Engineer: What surface does the binder cover on this target, a CipC-like antibiotic response protein?

Analyst: A mostly helical face, with a hydrophobic middle, a loop at one end and charged residues at the other. All structures and binding effects here are computed, not measured.

Engineer: The target sequence is: MGHDQSKQAHEAIYGDQPPHESSWTHELIGGAAGFAAMKAYEDHVRSTGQQVSHPLMKEMLAGFAAAEVDKLFETKGLDFLDREEAKRQAVQQAHAIAEEKYGPGGTFNG

The starting minibinder, our baseline until a mutant improves on it, is: SMSPLEKLLKLIKELRKLLEEAEDLADDDDDFDDDDDDDDDKELISDIKFMIDVVEYSIKRYKNSPDALESGLETYESILSDFKKAVKKRKAR

The two are predicted to dock like this:
């Protein structure tokens, strides 16, 4: 899922009127949480003004994405879904968005 | 046993101690050597500072989400271990 599709997923889930939880999929959650992870990363770069090494960025995005999925599962009725699959997809989407946006080996500078 | 939140607070303390160690080592080295290692030392210091900010963010965002705190903790402990290895390598020179 690319940056635009992940942004749409994020807007759907975190917006004012999300779809009924019974319609959620691993891909929708993965896109939304992945985009949230990238956004959190960029917000931290802006607030600190510090450049981050590429390996650290990758690890931090994975941590943000996994934690965001856990928060969704802790607050929503998602027992019918596989939490670990949602985490895997969220991590994959966060990394894919970063690669699309910054290029291989690149980071966000502010 | 410690809660995920208590573990994250302890991790911040460990990161701050490690930051001081890294900064002390960089001060000792940069006056004498004309080599590229200075950029690596600055990068490590910057990464540690950034991770302190990230852990503080995780606490604020996920304080009411224990599973989210635990997932973040696993990642941050791995990163801390890598930082400890990097500082230890610099001490050994």
């Amino acid at each position: 899922m690319g940056h635009d599709q992940s942004k749409q997923a994020h807007e759907a889930i975190y917006g004012d009127q999300p779809p009924h939880e019974s319609s959620w999929t691993h891909e929708l959650i993965g896109g939304a949480a992945g985009f949230a992870a990238m956004k959190a990363y960029e917000d931290h770069v802006r607030s600190t003004g510090q450049q981050v090494s590429h390996p650290l960025m990758k690890e931090m995005l994975a941590g943000f994405a996994a934690a965001e999925v856990d928060k969704l599962f802790e607050t929503k009725g998602l027992d019918f879904l596989d939490r670990e699959e949602a985490k895997r997809q969220a991590v994959q989407q966060a990394h894919a968005i970063a690669e699309e946006k910054y290029g291989p080996g690149g980071t966000f500078n502010g | 046993s410690m809660s995920p939140l208590e573990k994250l607070l302890k991790l911040i303390k460990e990161l701050r101690k490690l930051l001081e160690e890294a900064e002390d080592l960089a001060d000792d080295d940069d006056d004498f050597d004309d080599d590229d290692d200075d950029d690596d030392d600055k990068e490590l210091i910057s990464d540690i500072k950034f991770m302190i900010d990230v852990v503080e963010y995780s606490i604020k965002r996920y304080k009411n989400s224990p599973d989210a705190l635990e997932s973040g903790l696993e990642t941050y402990e791995s990163i801390l271990s890598d930082f400890k290895k990097a500082v230890k390598k610099r001490k050994a020179r």

Suppose the binder carries R61E, Y62Q, Y76K and I79V. Does it become a poorer binder?

Analyst: Yes, far poorer, the prediction says, with no reliable placement on the target. In the baseline, binder R61 forms a salt bridge with target E68, and binder Y62 hydrogen-bonds to it. A glutamate at 61 plausibly repels E68, though any of the four mutations could contribute.

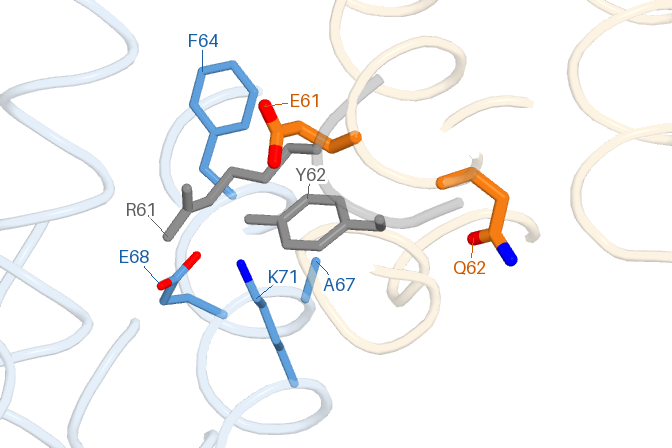
R61E and Y62Q laid onto the baseline pose near target F64, A67, E68 and K71, with old side chains gray, new ones orange and target residues blue. These views use one predicted model apiece and draw its polar contacts as dashes; a bond that most other predictions lack is treated as absent in the text.

Engineer: Tell me what S46P, Y57R, R61E and S65D do to affinity.

Analyst: They lower predicted affinity sharply, and the pose is again uncertain. Besides reversing the charge at 61, they remove binder Y57's ring from target A40, H44 and F64, and put a proline inside helix 2. Each is a plausible cause.

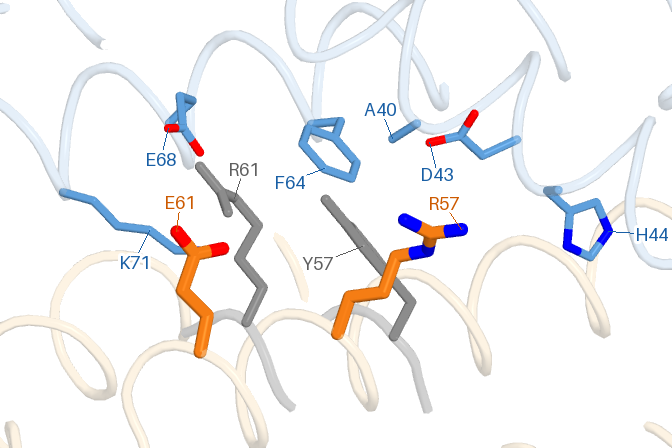
Y57R and R61E near target A40, H44, F64 and E68.

Engineer: Does a mutant with E43M, M51L, V54S and D67A retain, exceed or fall short of the baseline's binding?

Analyst: It roughly retains it in the model. Binder A67 gives up the salt bridge to target R83, but also removes a negative charge beside target E74. Binder S54 gains hydrogen bonding to target H44 as binder D53 loses it. Gains and losses may cancel.

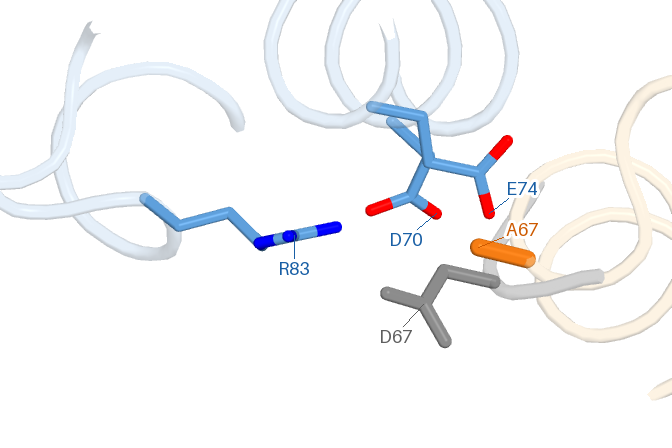
D67A beside target D70, E74 and R83.

Engineer: Would S46E, D53L, S71Y and T75N make it a poorer binder?

Analyst: Yes, much poorer, as predicted. Binder L53 cannot keep the hydrogen bond to target H44, and binder Y71 loses those to target D70 and K87. The tyrosine may also be too bulky against target G63 and A66, but no mutation is isolated.

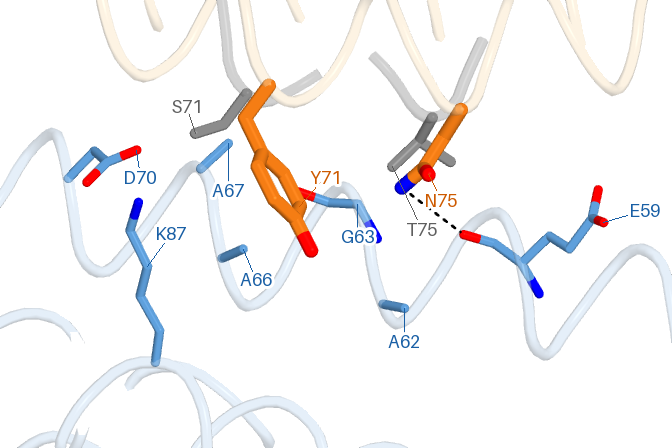
S71Y and T75N near target E59, G63, A66, D70 and K87.

Engineer: What do F50K, D53W, Y62F and D82N do to affinity?

Analyst: They lower it greatly in the prediction. Binder F50 lies among target Y41, H44, V45, V52 and M60, and lysine keeps only H44 and V52 of these. A charge in that largely hydrophobic site is a likely cost. Binder W53 and F62 also lose their predecessors' hydrogen bonds to target H44 and E68.

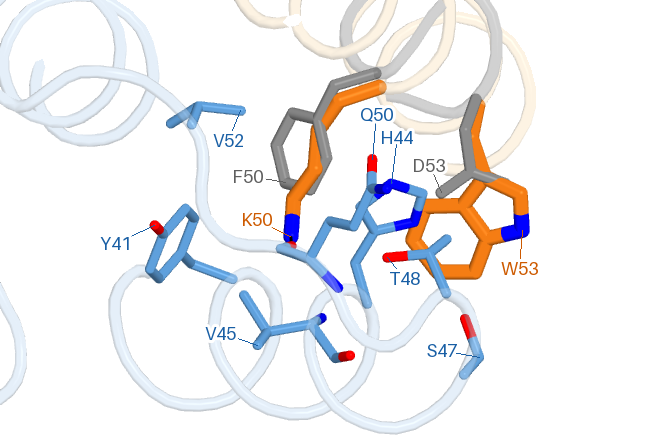
F50K and D53W near target Y41, H44, V45, T48 and V52.

Engineer: Does D67S alone retain, exceed or fall short of the baseline?

Analyst: Its predicted binding falls short. Serine gains a hydrogen bond to target E74 but loses the salt bridge to target R83, while binder D53 and S71 lose bonds to target H44 and K87. Alanine drops that bridge too in a mutant that holds level, so the bridge may not be the whole explanation.

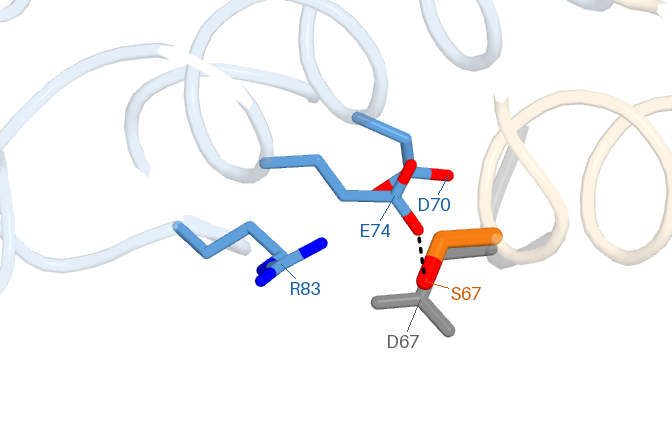
D67S beside target D70, E74 and R83.

Engineer: Suppose D28Q, D53S, P66E and D67A are present. Is the binder poorer?

Analyst: Yes, it is predicted to be. Binder S53 still hydrogen-bonds to target H44 but leaves target T48, and the bridge to target R83 goes. Binder position 28 has no stable contact, and 66 only grazes target E74, before and after. The contacts single out no cause.

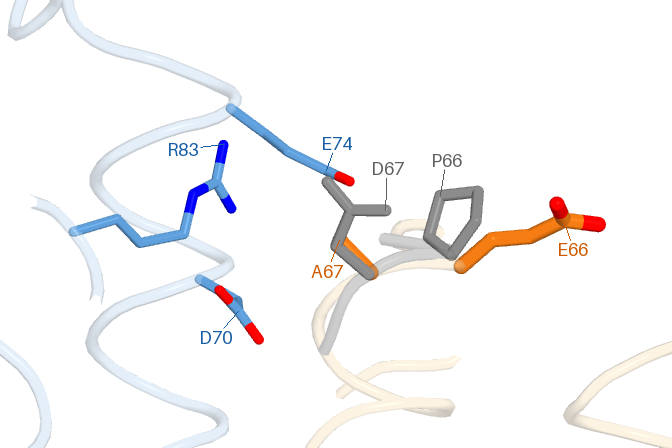
D67A and P66E near target D70, E74 and R83.

Engineer: Tell me what D53T and P66Y do to affinity.

Analyst: Predicted affinity drops steeply, and the model finds no dependable pose. Binder D53 normally touches target H44 and T48, while binder P66 sits at the start of helix 3, where proline often fits well. Either change might unsettle the interface.

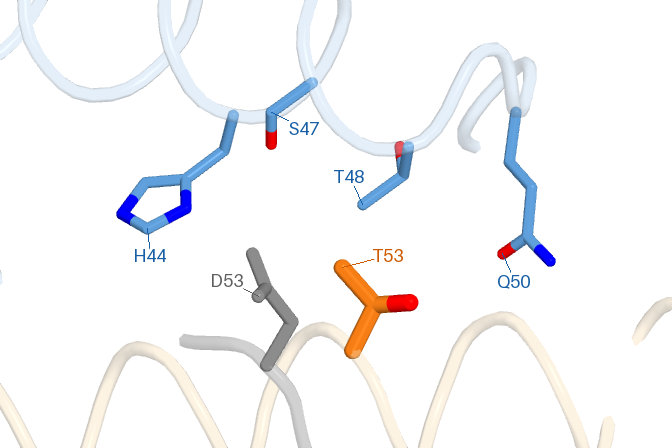
D53T laid onto the baseline pose near target H44, T48 and Q50.

Engineer: How does P66E by itself compare with the baseline?

Analyst: It falls short in computed binding. Like the proline, the glutamate hardly reaches target E74, yet elsewhere binder F50 loses target M60, and hydrogen bonds to target H44 and K87 disappear. I infer that the proline helps position helix 3, or that extra negative charge is unwelcome here.

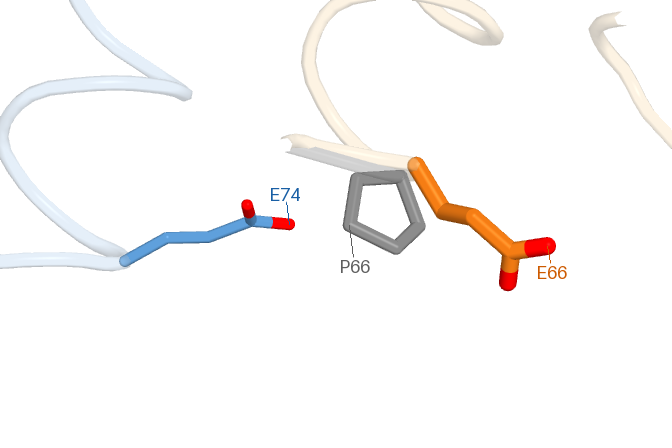
P66E near target E74.

Engineer: Would M51L together with P66E give a poorer binder?

Analyst: Yes, by prediction. Binder position 51 trades contact with target L56 for M60, remaining hydrophobic. P66E alone already gives a decline, and the leucine does not rescue it.

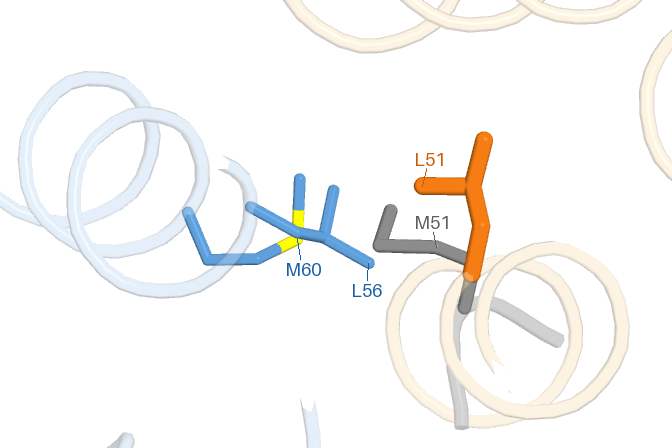
M51L beside target L56 and M60.

Engineer: What do F50A and D53Q do to affinity?

Analyst: They lower the modelled affinity. Binder A50 only brushes the site the phenyl ring fills, which probably costs hydrophobic burial. Binder Q53 rests against target H44 and T48 without the hydrogen bond, and may share the blame.

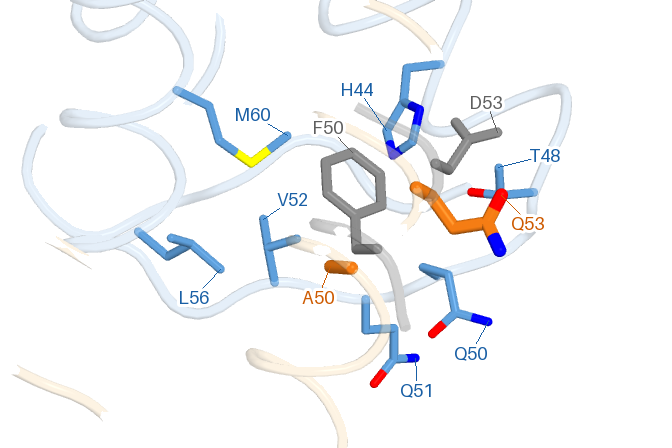
F50A and D53Q near target H44, T48, V52 and M60.

Engineer: Does S71T retain, exceed or fall short of the baseline's binding?

Analyst: It exceeds it in the prediction and becomes the baseline. Binder T71 keeps the hydrogen bond to target D70, loses the one to target K87, and now touches target A67 as well as A66. The added methyl group seems to suit this shallow alanine patch, and the K87 bond appears dispensable.

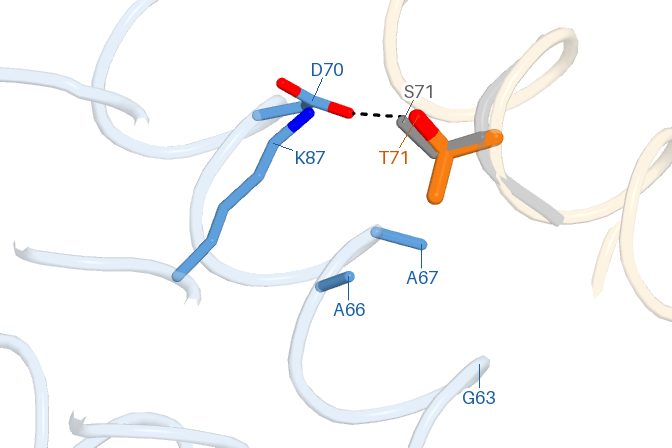
S71T near target A66, A67, D70 and K87.

Engineer: Suppose we add D31G, D67A, G72I and K89A. Is the binder poorer?

Analyst: No, it is predicted to be about as good, so the baseline stays. Binder I72 reaches target G63 and A67, where glycine makes no lasting contact. Against that, the bridge to target R83 and binder A68's backbone bond to target E74 are lost, perhaps offsetting the gain. Binder positions 31 and 89 stay off the interface.

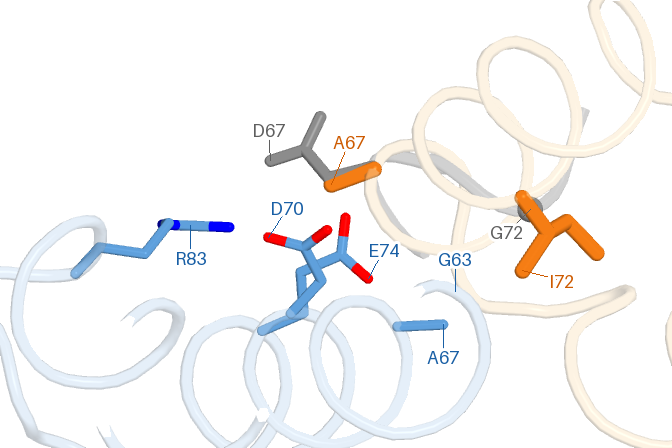
D67A and G72I near target G63, A67, E74 and R83.

Engineer: Tell me what E43Q and G72I do to affinity.

Analyst: They raise predicted affinity, and both enter the baseline. Binder E43 only skims target S53, whereas glutamine rests on it and hydrogen-bonds to the backbone of target Q51, which its amide can do as a donor. Binder I72 lies against target G63, F64 and A67. Both look useful, but their shares are unknown.

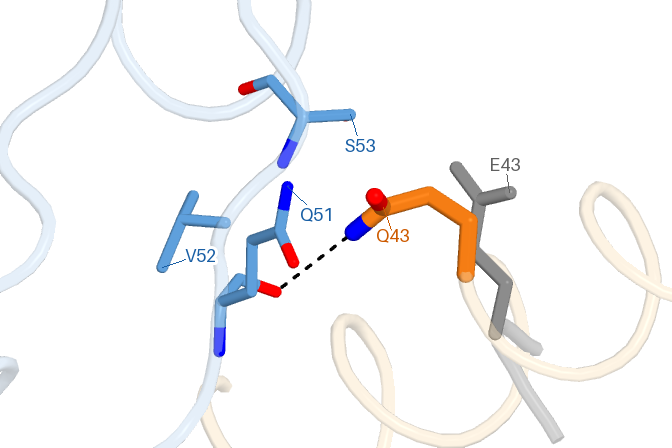
E43Q beside target Q51, V52 and S53.

Engineer: Where do K49R and Y62R stand against that baseline?

Analyst: They fall short of its predicted binding. Binder Y62 touches target A67, E68 and K71 and hydrogen-bonds to E68. Arginine keeps only A67, forming no salt bridge despite the nearby acid. Binder R49 also loosens contact with target Q50, so either mutation may be responsible.

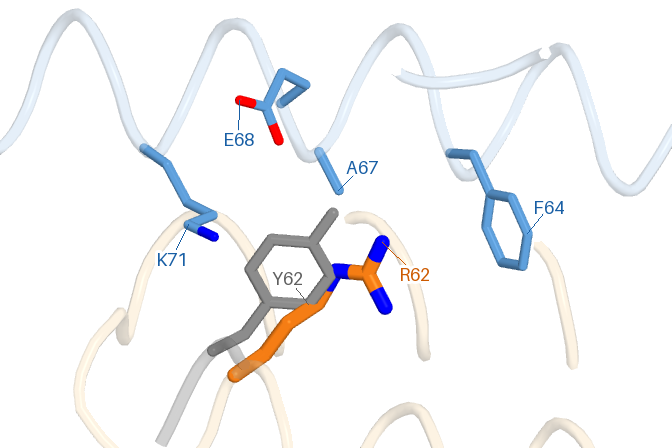
Y62R near target F64, A67, E68 and K71.

Engineer: Would M51K and Y57F make the binder poorer?

Analyst: Yes, far poorer in the model. Binder M51 covers target L56 and M60, and lysine holds neither, probably because its charge suits that greasy patch badly. Binder F57 keeps target A40 and F64 but loses H44, and hydrogen bonds to target Q50 and Q51 from binder S46 and Q43 go too. The pair is not separated.

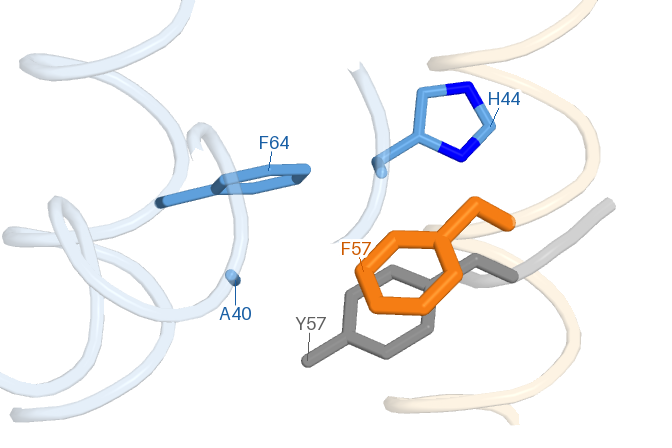
Y57F near target A40, H44 and F64.

Engineer: What do V54S, E56P, Y76F and K88A do to affinity?

Analyst: They raise it in the prediction, and all four are kept. Binder S54 gives up valine's packing and takes over from binder D53 in hydrogen bonding to target H44. Binder F76 settles on target M60, whereas tyrosine only grazes target F64. Binder Y57 gains a bond to the backbone of target A40. Binder P56 and A88 have no stable target contact, and proline within a helix is usually costly, so the contacts cannot say whether those two help.

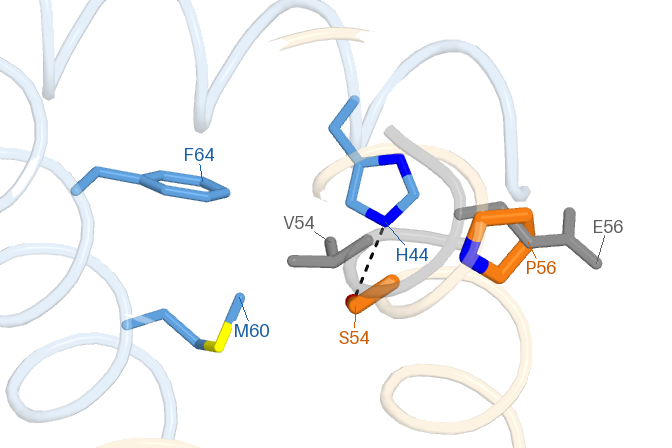
V54S and E56P near target H44, M60 and F64.

Engineer: Which design is best overall?

Analyst: That last mutant, carrying E43Q, V54S, E56P, S71T, G72I, Y76F and K88A. It is predicted to bind far better than the start, with a confidently modelled interface.

Its sequence is: SMSPLEKLLKLIKELRKLLEEAEDLADDDDDFDDDDDDDDDKQLISDIKFMIDSVPYSIKRYKNSPDALETILETFESILSDFKKAVAKRKAR

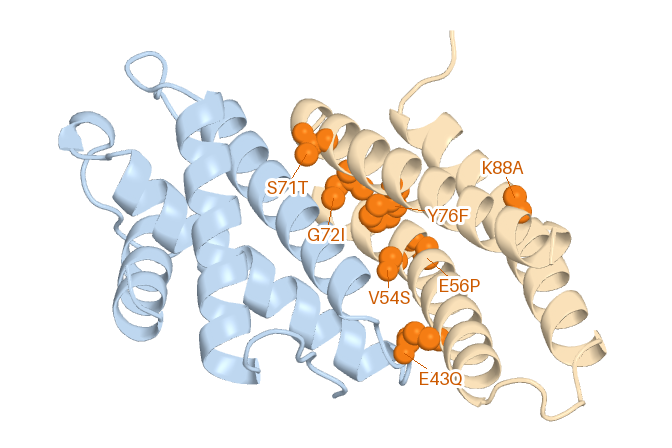
The final complex, with the target pale blue, the binder pale orange and side chains that differ from the start as orange spheres.

Engineer: What does this target want from a binder?

Analyst: The predictions favor a hydrophobic center supplied by helices 2 and 3. Binder F50 fills the site around target Y41, V45 and V52, while binder M51, I72, F76 and I79 cover target L56, M60 and F64 between them. Binder Y57 and Y62 offer both rings and hydrogen bonds.

Around that center, they favor well-placed polar groups: binder Q43, S46 and D47 along the target's Q50 to S53 loop, binder S54 at target H44, and binder R61 at target E68. Small, partly polar threonine suits binder position 71, and proline is best kept at 66.

They disfavor glutamate at binder position 66 and serine at 67, each tested alone. On the weaker evidence of combined mutations, avoid lysine at 50 or 51, alanine at 50, an acid at 61, a bulky ring at 71, and replacing D53 or the tyrosines at 57 and 62.